# Mutations in a nanobody designed against a Burkholderiales acetyltransferase

The binder covered a surface formed by an exposed β-strand, the helices beside it and the adjoining loops of a GNAT-family acetyltransferase from Burkholderiales. All structures and outcomes described here were computed, and none was checked by experiment.

Target sequence: MSTPATTSRHQVCSPDAHVELSLNSEGGLAGYTVFNRLVELERRADRYLRAPHSKYDPAYQRRGLATAVYRWGLDAGLCLMTGARQSPGAHALWHALARRYELGYVDLRSKTLRYLGPQVRPQVLDDLHTRMILLGQGWTMDGFCAAAGMR

Starting nanobody sequence: QVQLVESGGGSVQPGESLRLSCQASGRILSIIIMAWYRQAPGKQRELVARIYNDGRKEYGDSAWGRFTISRDNTRNTVYLQMTSLNVEDTAVYYCNGIFLIPRGRLTLYEYWGRGTQVTVSS

Predicted complex (target, then binder):
């Protein structure tokens, strides 16, 4: 199986595309998930990573919708990265996804990513430069590090 | 435009079983969530069962232990197998889904079926 960077067949999942999924219901726009490109990263890294952000009206919260949409993105071959600050709920969501997708930690400084490994000590986890990443379908950590130019 | 069409409703006696089907038709890029809800006269609509795009299932209190949701991905169809039915299960059962639809750009849409009546009486 080749990596998603070379074989993506999904119309909606180009490595270079901005992806926004708006939820429309009877009353109009009810929320959204976006998979933002990280324009502050080096070009090699930002092709493959997306920072997901979701906001839904209360009627759609706690229904697993954000998790299901993030899983759709991972199955489409997107790789995801957390922001600098993560709520306990977001942290739990990412670890739940890690049951099926490879999770790793990276250091983000001066627009450059450095791989920290699949686990980090608590002091490193508390560092504001530490991010979690999840690899989408078809990626290995070695392949991702090579494609993104991580040292 | 997606349509959800329920079938399999009807009248049964207490203790019997019934299988509901819901077929989604239209241009669907991906199914995100499908679910069954029900509403009895004079009551609020309540979740019966939900199935996610990874196959995980969630059940409402009224369905626990008696009903099973399942999905046939090749036919875009979701099922509700109901066993040990009692008179309190009498309701209109609605299919619900959240789908990814290609409309210029990617959009999530929620759809509801028209419902199918289930009546349990001796």
């Amino acid at each position: 199986m080749s990596t998603p960077a070379t074989t993506s067949r999904h119309q909606v999942c180009s490595p270079d595309a901005h992806v926004e999924l708006s939820l429309n219901s009877e009353g109009g726009l009810a929320g959204y998930t976006v998979f933002n490109r990280l324009v502050e990263l080096e070009r090699r890294a930002d092709r493959y990573l997306r920072a997901p952000h979701s906001k839904y009206d209360p009627a759609y919260q706690r229904r697993g919708l954000a998790t299901a949409v993030y899983r759709w993105g991972l199955d489409a071959g997107l790789c995801l990265m957390t922001g600098a600050r993560q709520s306990p709920g977001a942290h739990a969501l990412w670890h739940a996804l890690a049951r099926r997708y490879e999770l790793g930690y990276v250091d983000l400084r001066s627009k450059t990513l450095r791989y920290l490994g699949p686990q980090v000590r608590p002091q490193v986890l508390d560092d504001l430069h530490t991010r979690m990443i999840l690899l989408g379908q078809g990626w290995t950590m070695d392949g991702f590090c090579a494609a993104a130019g991580m040292r | 435009q997606v349509q959800l069409v329920e079938s399999g409703g009807g009248s049964v006696q207490p203790g019997e079983s019934l299988r509901l089907s819901c077929q989604a038709s239209g241009r669907i890029l991906s199914i995100i969530i499908m679910a069954w809800y029900r509403q009895a006269p004079g009551k609020q609509r309540e979740l019966v069962a939900r199935i996610y795009n990874d196959g995980r299932k969630e059940y409402g209190d009224s369905a626990w232990g008696r009903f099973t949701i399942s999905r046939d991905n090749t036919r875009n169809t979701v099922y509700l197998q109901m066993t040990s039915l009692n008179v309190e299960d009498t309701a209109v059962y609605y299919c619900n889904g959240i789908f990814l639809i290609p409309r210029g750009r990617l959009t999530l849409y929620e759809y509801w079926g028209r419902g199918t009546q289930v009546t349990v009486s001796s």

Residues are numbered sequentially along each chain, not by an antibody scheme. Every mutation was in the binder, whose three binding loops are called CDR1, CDR2 and CDR3.

(1) The first mutant had aspartate in place of Glu110 in CDR3. The glutamate packed against and hydrogen-bonded to target Tyr60, formed a salt bridge with Arg63 and paired its backbone with Asn24. The mutant was predicted to bind more loosely than the starting design. Only the Tyr60 hydrogen bond survived, suggesting that the same charge on a shorter side chain lacked the necessary reach.

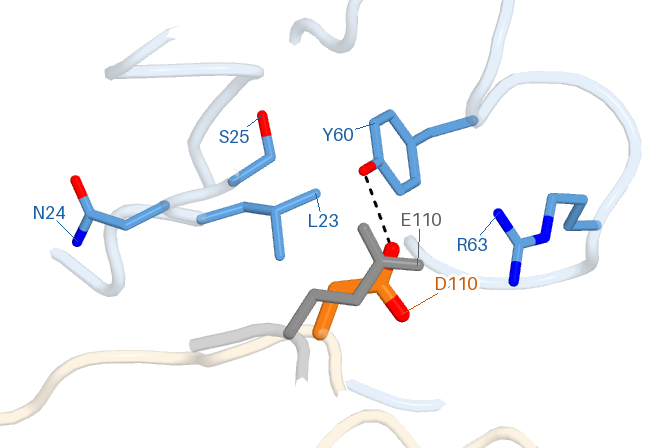
Aspartate (orange) in place of Glu110 (gray), with target residues in blue, including Asn24, Tyr60 and Arg63. These views use one predicted model apiece and draw its polar contacts as dashes; the text counts only contacts that most of the models share.

(2) Serine in place of Glu110 altered the same contact with target Asn24, Tyr60 and Arg63. This mutant was predicted to fall far short of the starting design. It could not be placed reliably on the target, plausibly because serine offers neither length nor charge.

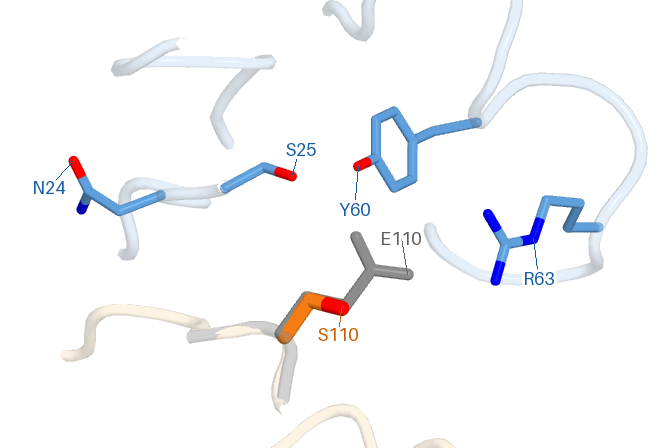
Serine in place of Glu110, laid onto the earlier pose near target Asn24, Tyr60 and Arg63.

(3) Leucine in place of Ile98 changed a CDR3 residue that packed against target Leu65. The mutant was modelled as a weaker binder than the starting design, and its position was uncertain. The two residues are isomers, so side-chain shape probably mattered here as well as hydrophobicity.

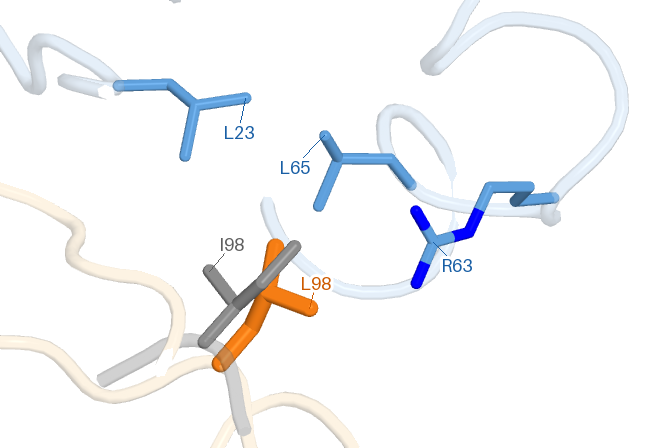
Leucine in place of Ile98, near target Leu23, Arg63 and Leu65.

(4) Asparagine in place of Tyr109 removed a CDR3 ring that lay against target Asn24. The prediction was stronger binding, and this became the best design so far. Asn109 hydrogen-bonded to Asn24, and binder Leu108 gained contact with target Val69, although binder Asp54 lost a backbone hydrogen bond to target Arg100. The smaller polar residue may have helped CDR3 settle in this particular design.

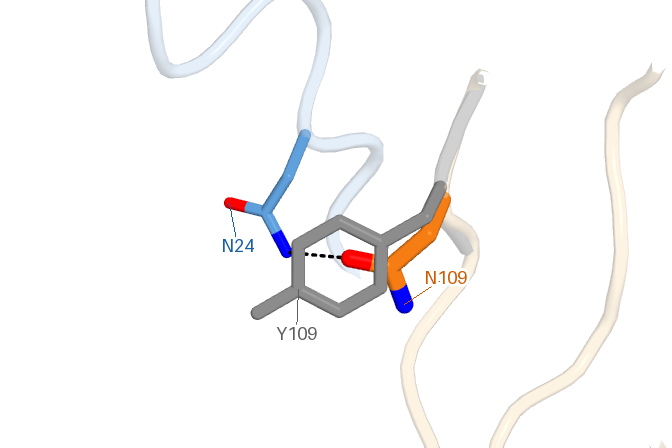
Asparagine in place of Tyr109, beside target Asn24.

(5) This mutant combined phenylalanine in place of Ile33 (CDR1), glutamine in place of Asp54 (CDR2), isoleucine in place of Leu108 and glutamine in place of Asn109. On the target, Ile33 had touched Leu65, Asp54 had formed a salt bridge with Arg71, and Asn109 had bonded to Asn24. Leu108 had packed against Leu21, Leu23 and Val69 while pairing its backbone with Ser22 and Asn24. The set was expected to weaken the complex greatly. No reliable arrangement emerged, and no single mutation could be blamed.

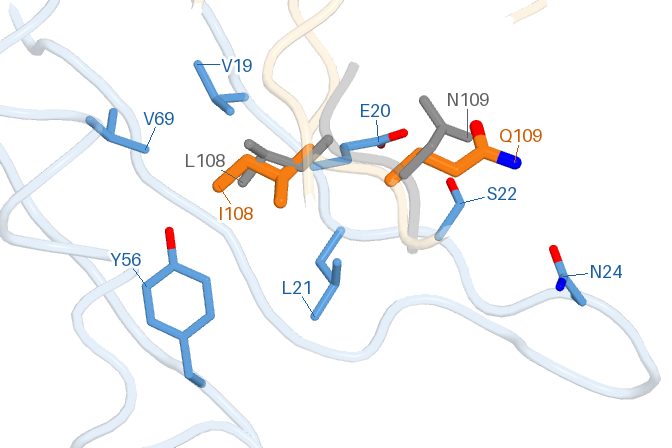
Isoleucine in place of Leu108 and glutamine in place of Asn109, near target Leu21, Ser22, Asn24 and Val69.

(6) The mutations were glycine in place of Ser30, proline in place of Asn53, asparagine in place of Leu106 and arginine in place of Glu110. Ser30 had grazed target Trp72 and Leu106 had packed against it; Asn53 had bonded to the backbone of target Ala68, and Glu110 had contacted Asn24, Ser25 and Tyr60. The target was predicted to be bound far worse than by the best design so far. The binder's placement was unresolved, and lost packing, a lost hydrogen bond or the reversed charge could each have contributed.

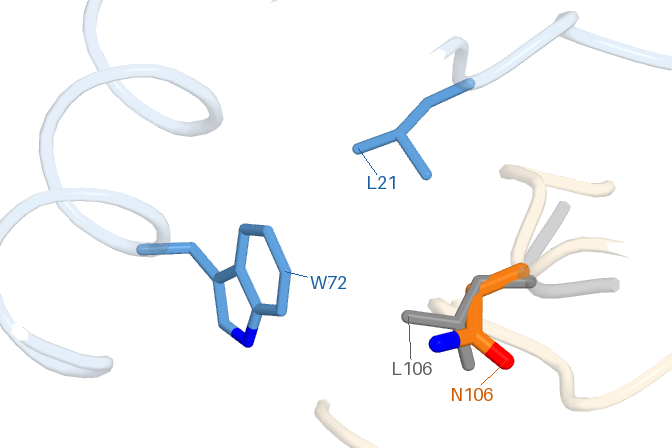
Asparagine in place of Leu106, laid onto the earlier pose near target Leu21 and Trp72.

(7) Histidine in place of Leu108 changed the side chain nestled among target Leu21, Leu23 and Val69. Predicted binding was much looser, with no dependable model of the complex. A rigid, polar ring probably suited this hydrophobic pocket poorly and may have disturbed the adjacent backbone pairing.

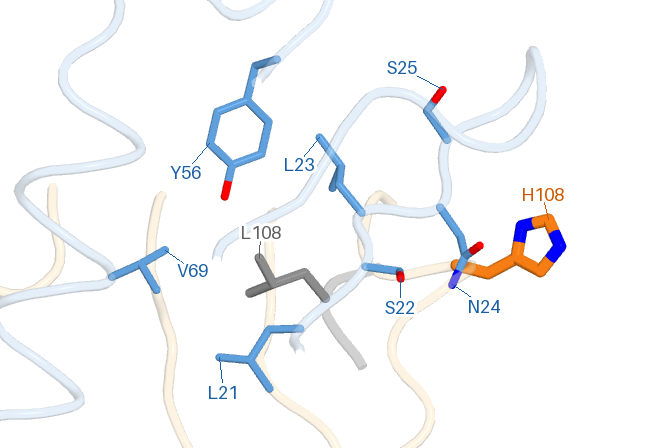
Histidine in place of Leu108, laid onto the earlier pose near target Leu21, Leu23 and Val69.

(8) Threonine in place of Tyr52 shortened a CDR2 residue that packed against target Arg63 and Gly64 and bonded to the Arg63 backbone. The mutant was predicted to outperform the best design so far and replaced it. Thr52 touched only Gly64, but binder Ile98 gained packing against target Leu23 and Tyr60. Binder Ile32 lost contact with target Trp72, and Asp54 lost its salt bridge. Removing the ring may have let CDR3 sit closer.

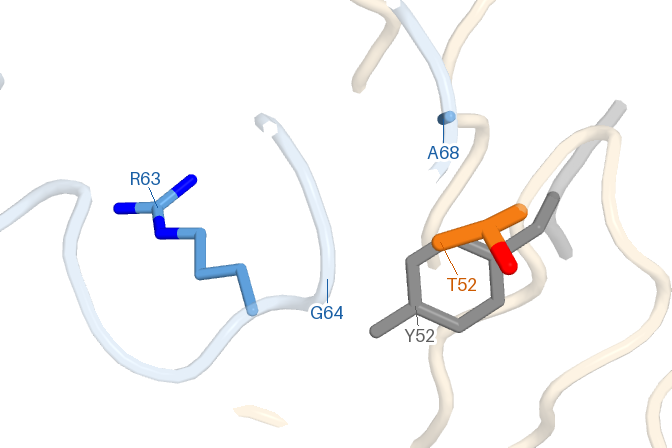
Threonine in place of Tyr52, near target Arg63, Gly64 and Ala68.

(9) Serine in place of Arg56 changed a CDR2 residue that only brushed target Gly64. The mutant was modelled as about equally effective and was not kept. Ser56 made no lasting contact, and binder Ile98 lost its packing against target Tyr60. The arginine had apparently contributed little.

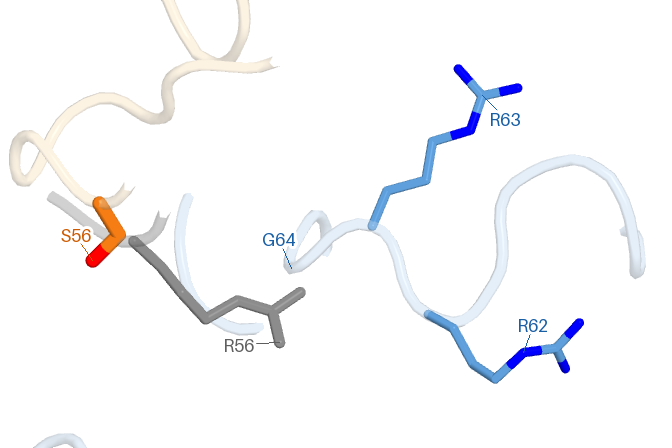
Serine in place of Arg56, near target Arg62, Arg63 and Gly64.

(10) This mutant had isoleucine in place of Leu29, alanine in place of Ser30, serine in place of Arg56 and arginine in place of Pro102. The first two original residues had grazed target Trp72, Arg56 had brushed Gly64, and Pro102 had no persistent contact. Binding was predicted to be stronger, and all four were carried forward. Of the new residues, only Ala30 steadily touched the target, at Trp72; binder Ile98 again lost Tyr60. A methyl group suits an aromatic face, but its contribution was not isolated.

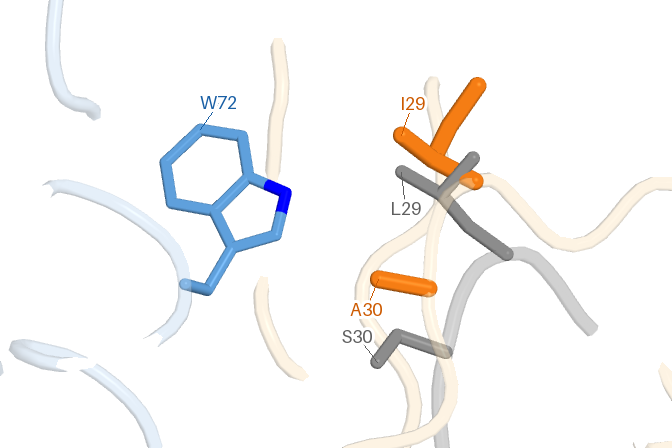
Alanine in place of Ser30 and isoleucine in place of Leu29, near target Trp72.

(11) Tyrosine in place of Asn109 restored the original residue, where asparagine now only skimmed target Glu20 and Leu21. This was expected to leave the complex about as strong, and it was not kept. Tyrosine again packed against target Asn24. Asparagine's earlier advantage therefore seemed to depend on the surrounding design.

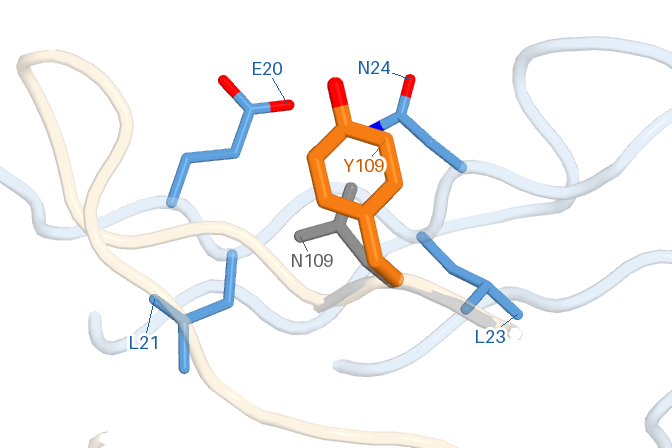
Tyrosine in place of Asn109, near target Glu20, Leu21 and Asn24.

(12) Glutamine in place of Asp54 neutralized a residue that now packed against target Arg71 and Arg100, with a salt bridge to the former and a backbone hydrogen bond to the latter. The target was predicted to be bound about as well, and the best design so far stood. Gln54 retained only the Arg71 packing, suggesting that the polar contacts had added little overall.

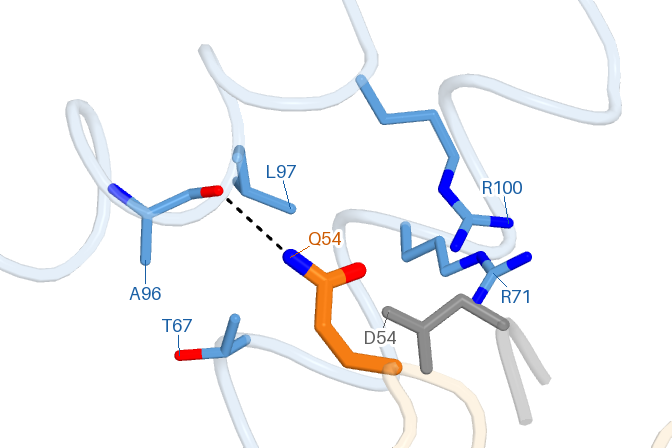
Glutamine in place of Asp54, near target Arg71 and Arg100.

(13) The mutations were phenylalanine in place of Ile33, serine in place of Asn53, arginine in place of Asn109 and asparagine in place of Glu110. On the target, Ile33 had touched Leu65, Asn53 had bonded to Ala68 and Arg71, Asn109 had skimmed Glu20 and Leu21, and Glu110 had engaged Tyr60. Predicted binding was far looser. Phe33 made no steady contact, and the other three made only glancing ones. Binder Thr107 gained a bond to the target Ser22 backbone, but losing several anchors together probably outweighed it.

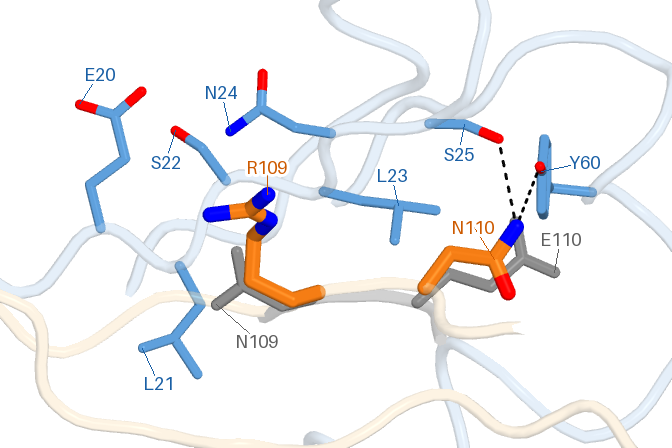
Asparagine in place of Glu110 and arginine in place of Asn109, near target Leu23, Asn24, Ser25 and Tyr60.

(14) Glycine in place of Asp54 was paired with glutamine in place of Asn109. The aspartate had engaged target Arg71 and Arg100, while the asparagine lay lightly against Glu20 and Leu21. The mutant was predicted to outperform the best design so far, and both mutations were kept. The binder shifted: Gly54 only grazed the arginines, Gln109 packed against target Asn24 and bonded to its backbone, and Ile98 regained target Tyr60. Extra room at position 54, longer reach at 109 or both may have helped.

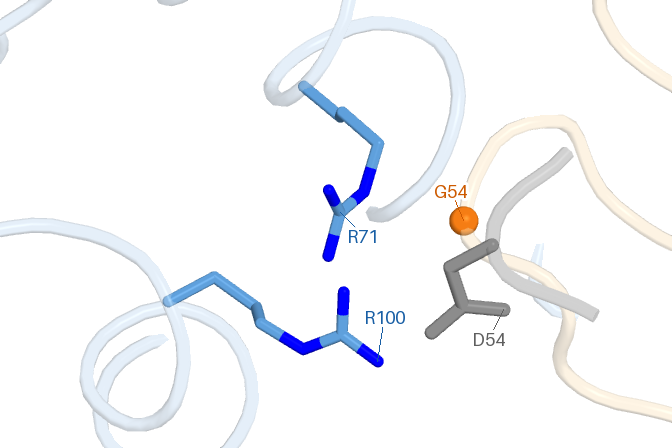
Glycine in place of Asp54, near target Arg71 and Arg100.

(15) Lysine in place of Gly54 added a long, positive side chain where glycine had grazed target Arg71 and Arg100. The mutant was modelled as a much weaker binder. Lys54 packed against Arg71 and formed a salt bridge with target Asp75, but binder Asn53 lost its packing against Ala68. Repulsion from the arginines, perhaps with crowding, probably outweighed the new bridge.

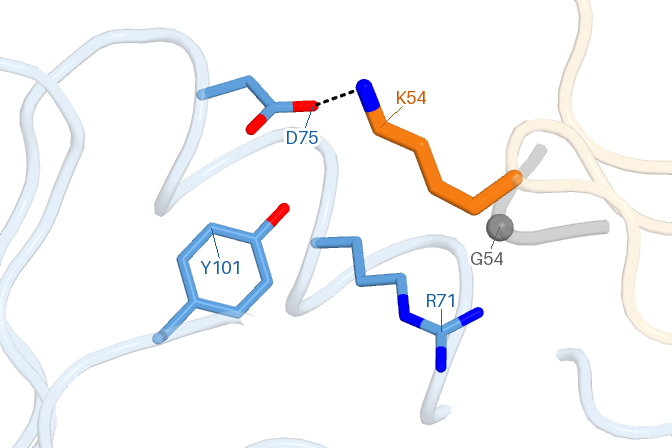
Lysine in place of Gly54, near target Arg71, Asp75 and Tyr101.

Mutant 14 was the best design overall, with a confidently modelled interface and far stronger predicted binding than the start. It carried Ile29, Ala30, Thr52, Gly54, Ser56, Arg102 and Gln109.

Final nanobody sequence: QVQLVESGGGSVQPGESLRLSCQASGRIIAIIIMAWYRQAPGKQRELVARITNGGSKEYGDSAWGRFTISRDNTRNTVYLQMTSLNVEDTAVYYCNGIFLIRRGRLTLQEYWGRGTQVTVSS

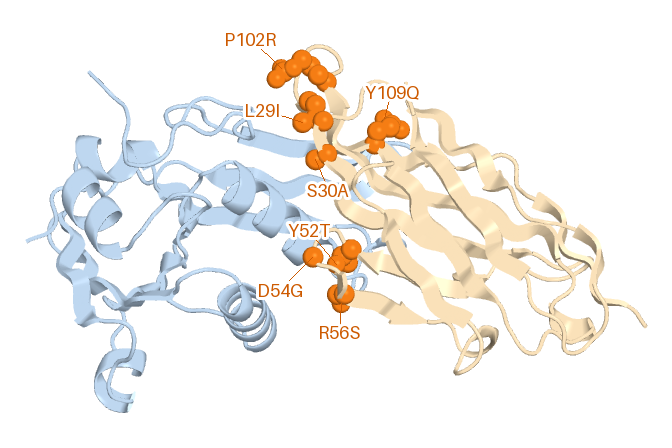
The final complex, with the target in pale blue, the binder in pale orange and the changed side chains as orange spheres.

For this target, the predictions favored a CDR3 whose backbone paired with target Ser22 and Asn24. They favored leucine at binder position 108, against target Leu21, Leu23 and Val69; isoleucine at 98, against Leu23, Tyr60 and Leu65; and glutamate at 110, long enough to pack against and bond to Tyr60. Binder Ile33 on target Leu65, Asn53 on Ala68, and Leu100 and Leu106 on Leu21 also supported the final interface, although none was tested alone.

Threonine was preferred to tyrosine at binder position 52. Position 109 accepted several uncharged residues able to contact target Asn24, and position 54 accepted glycine, aspartate or glutamine. The predictions argued against shortening Glu110, changing the branching of Ile98, placing a polar ring at 108 or bringing a positive charge close to target Arg71 and Arg100.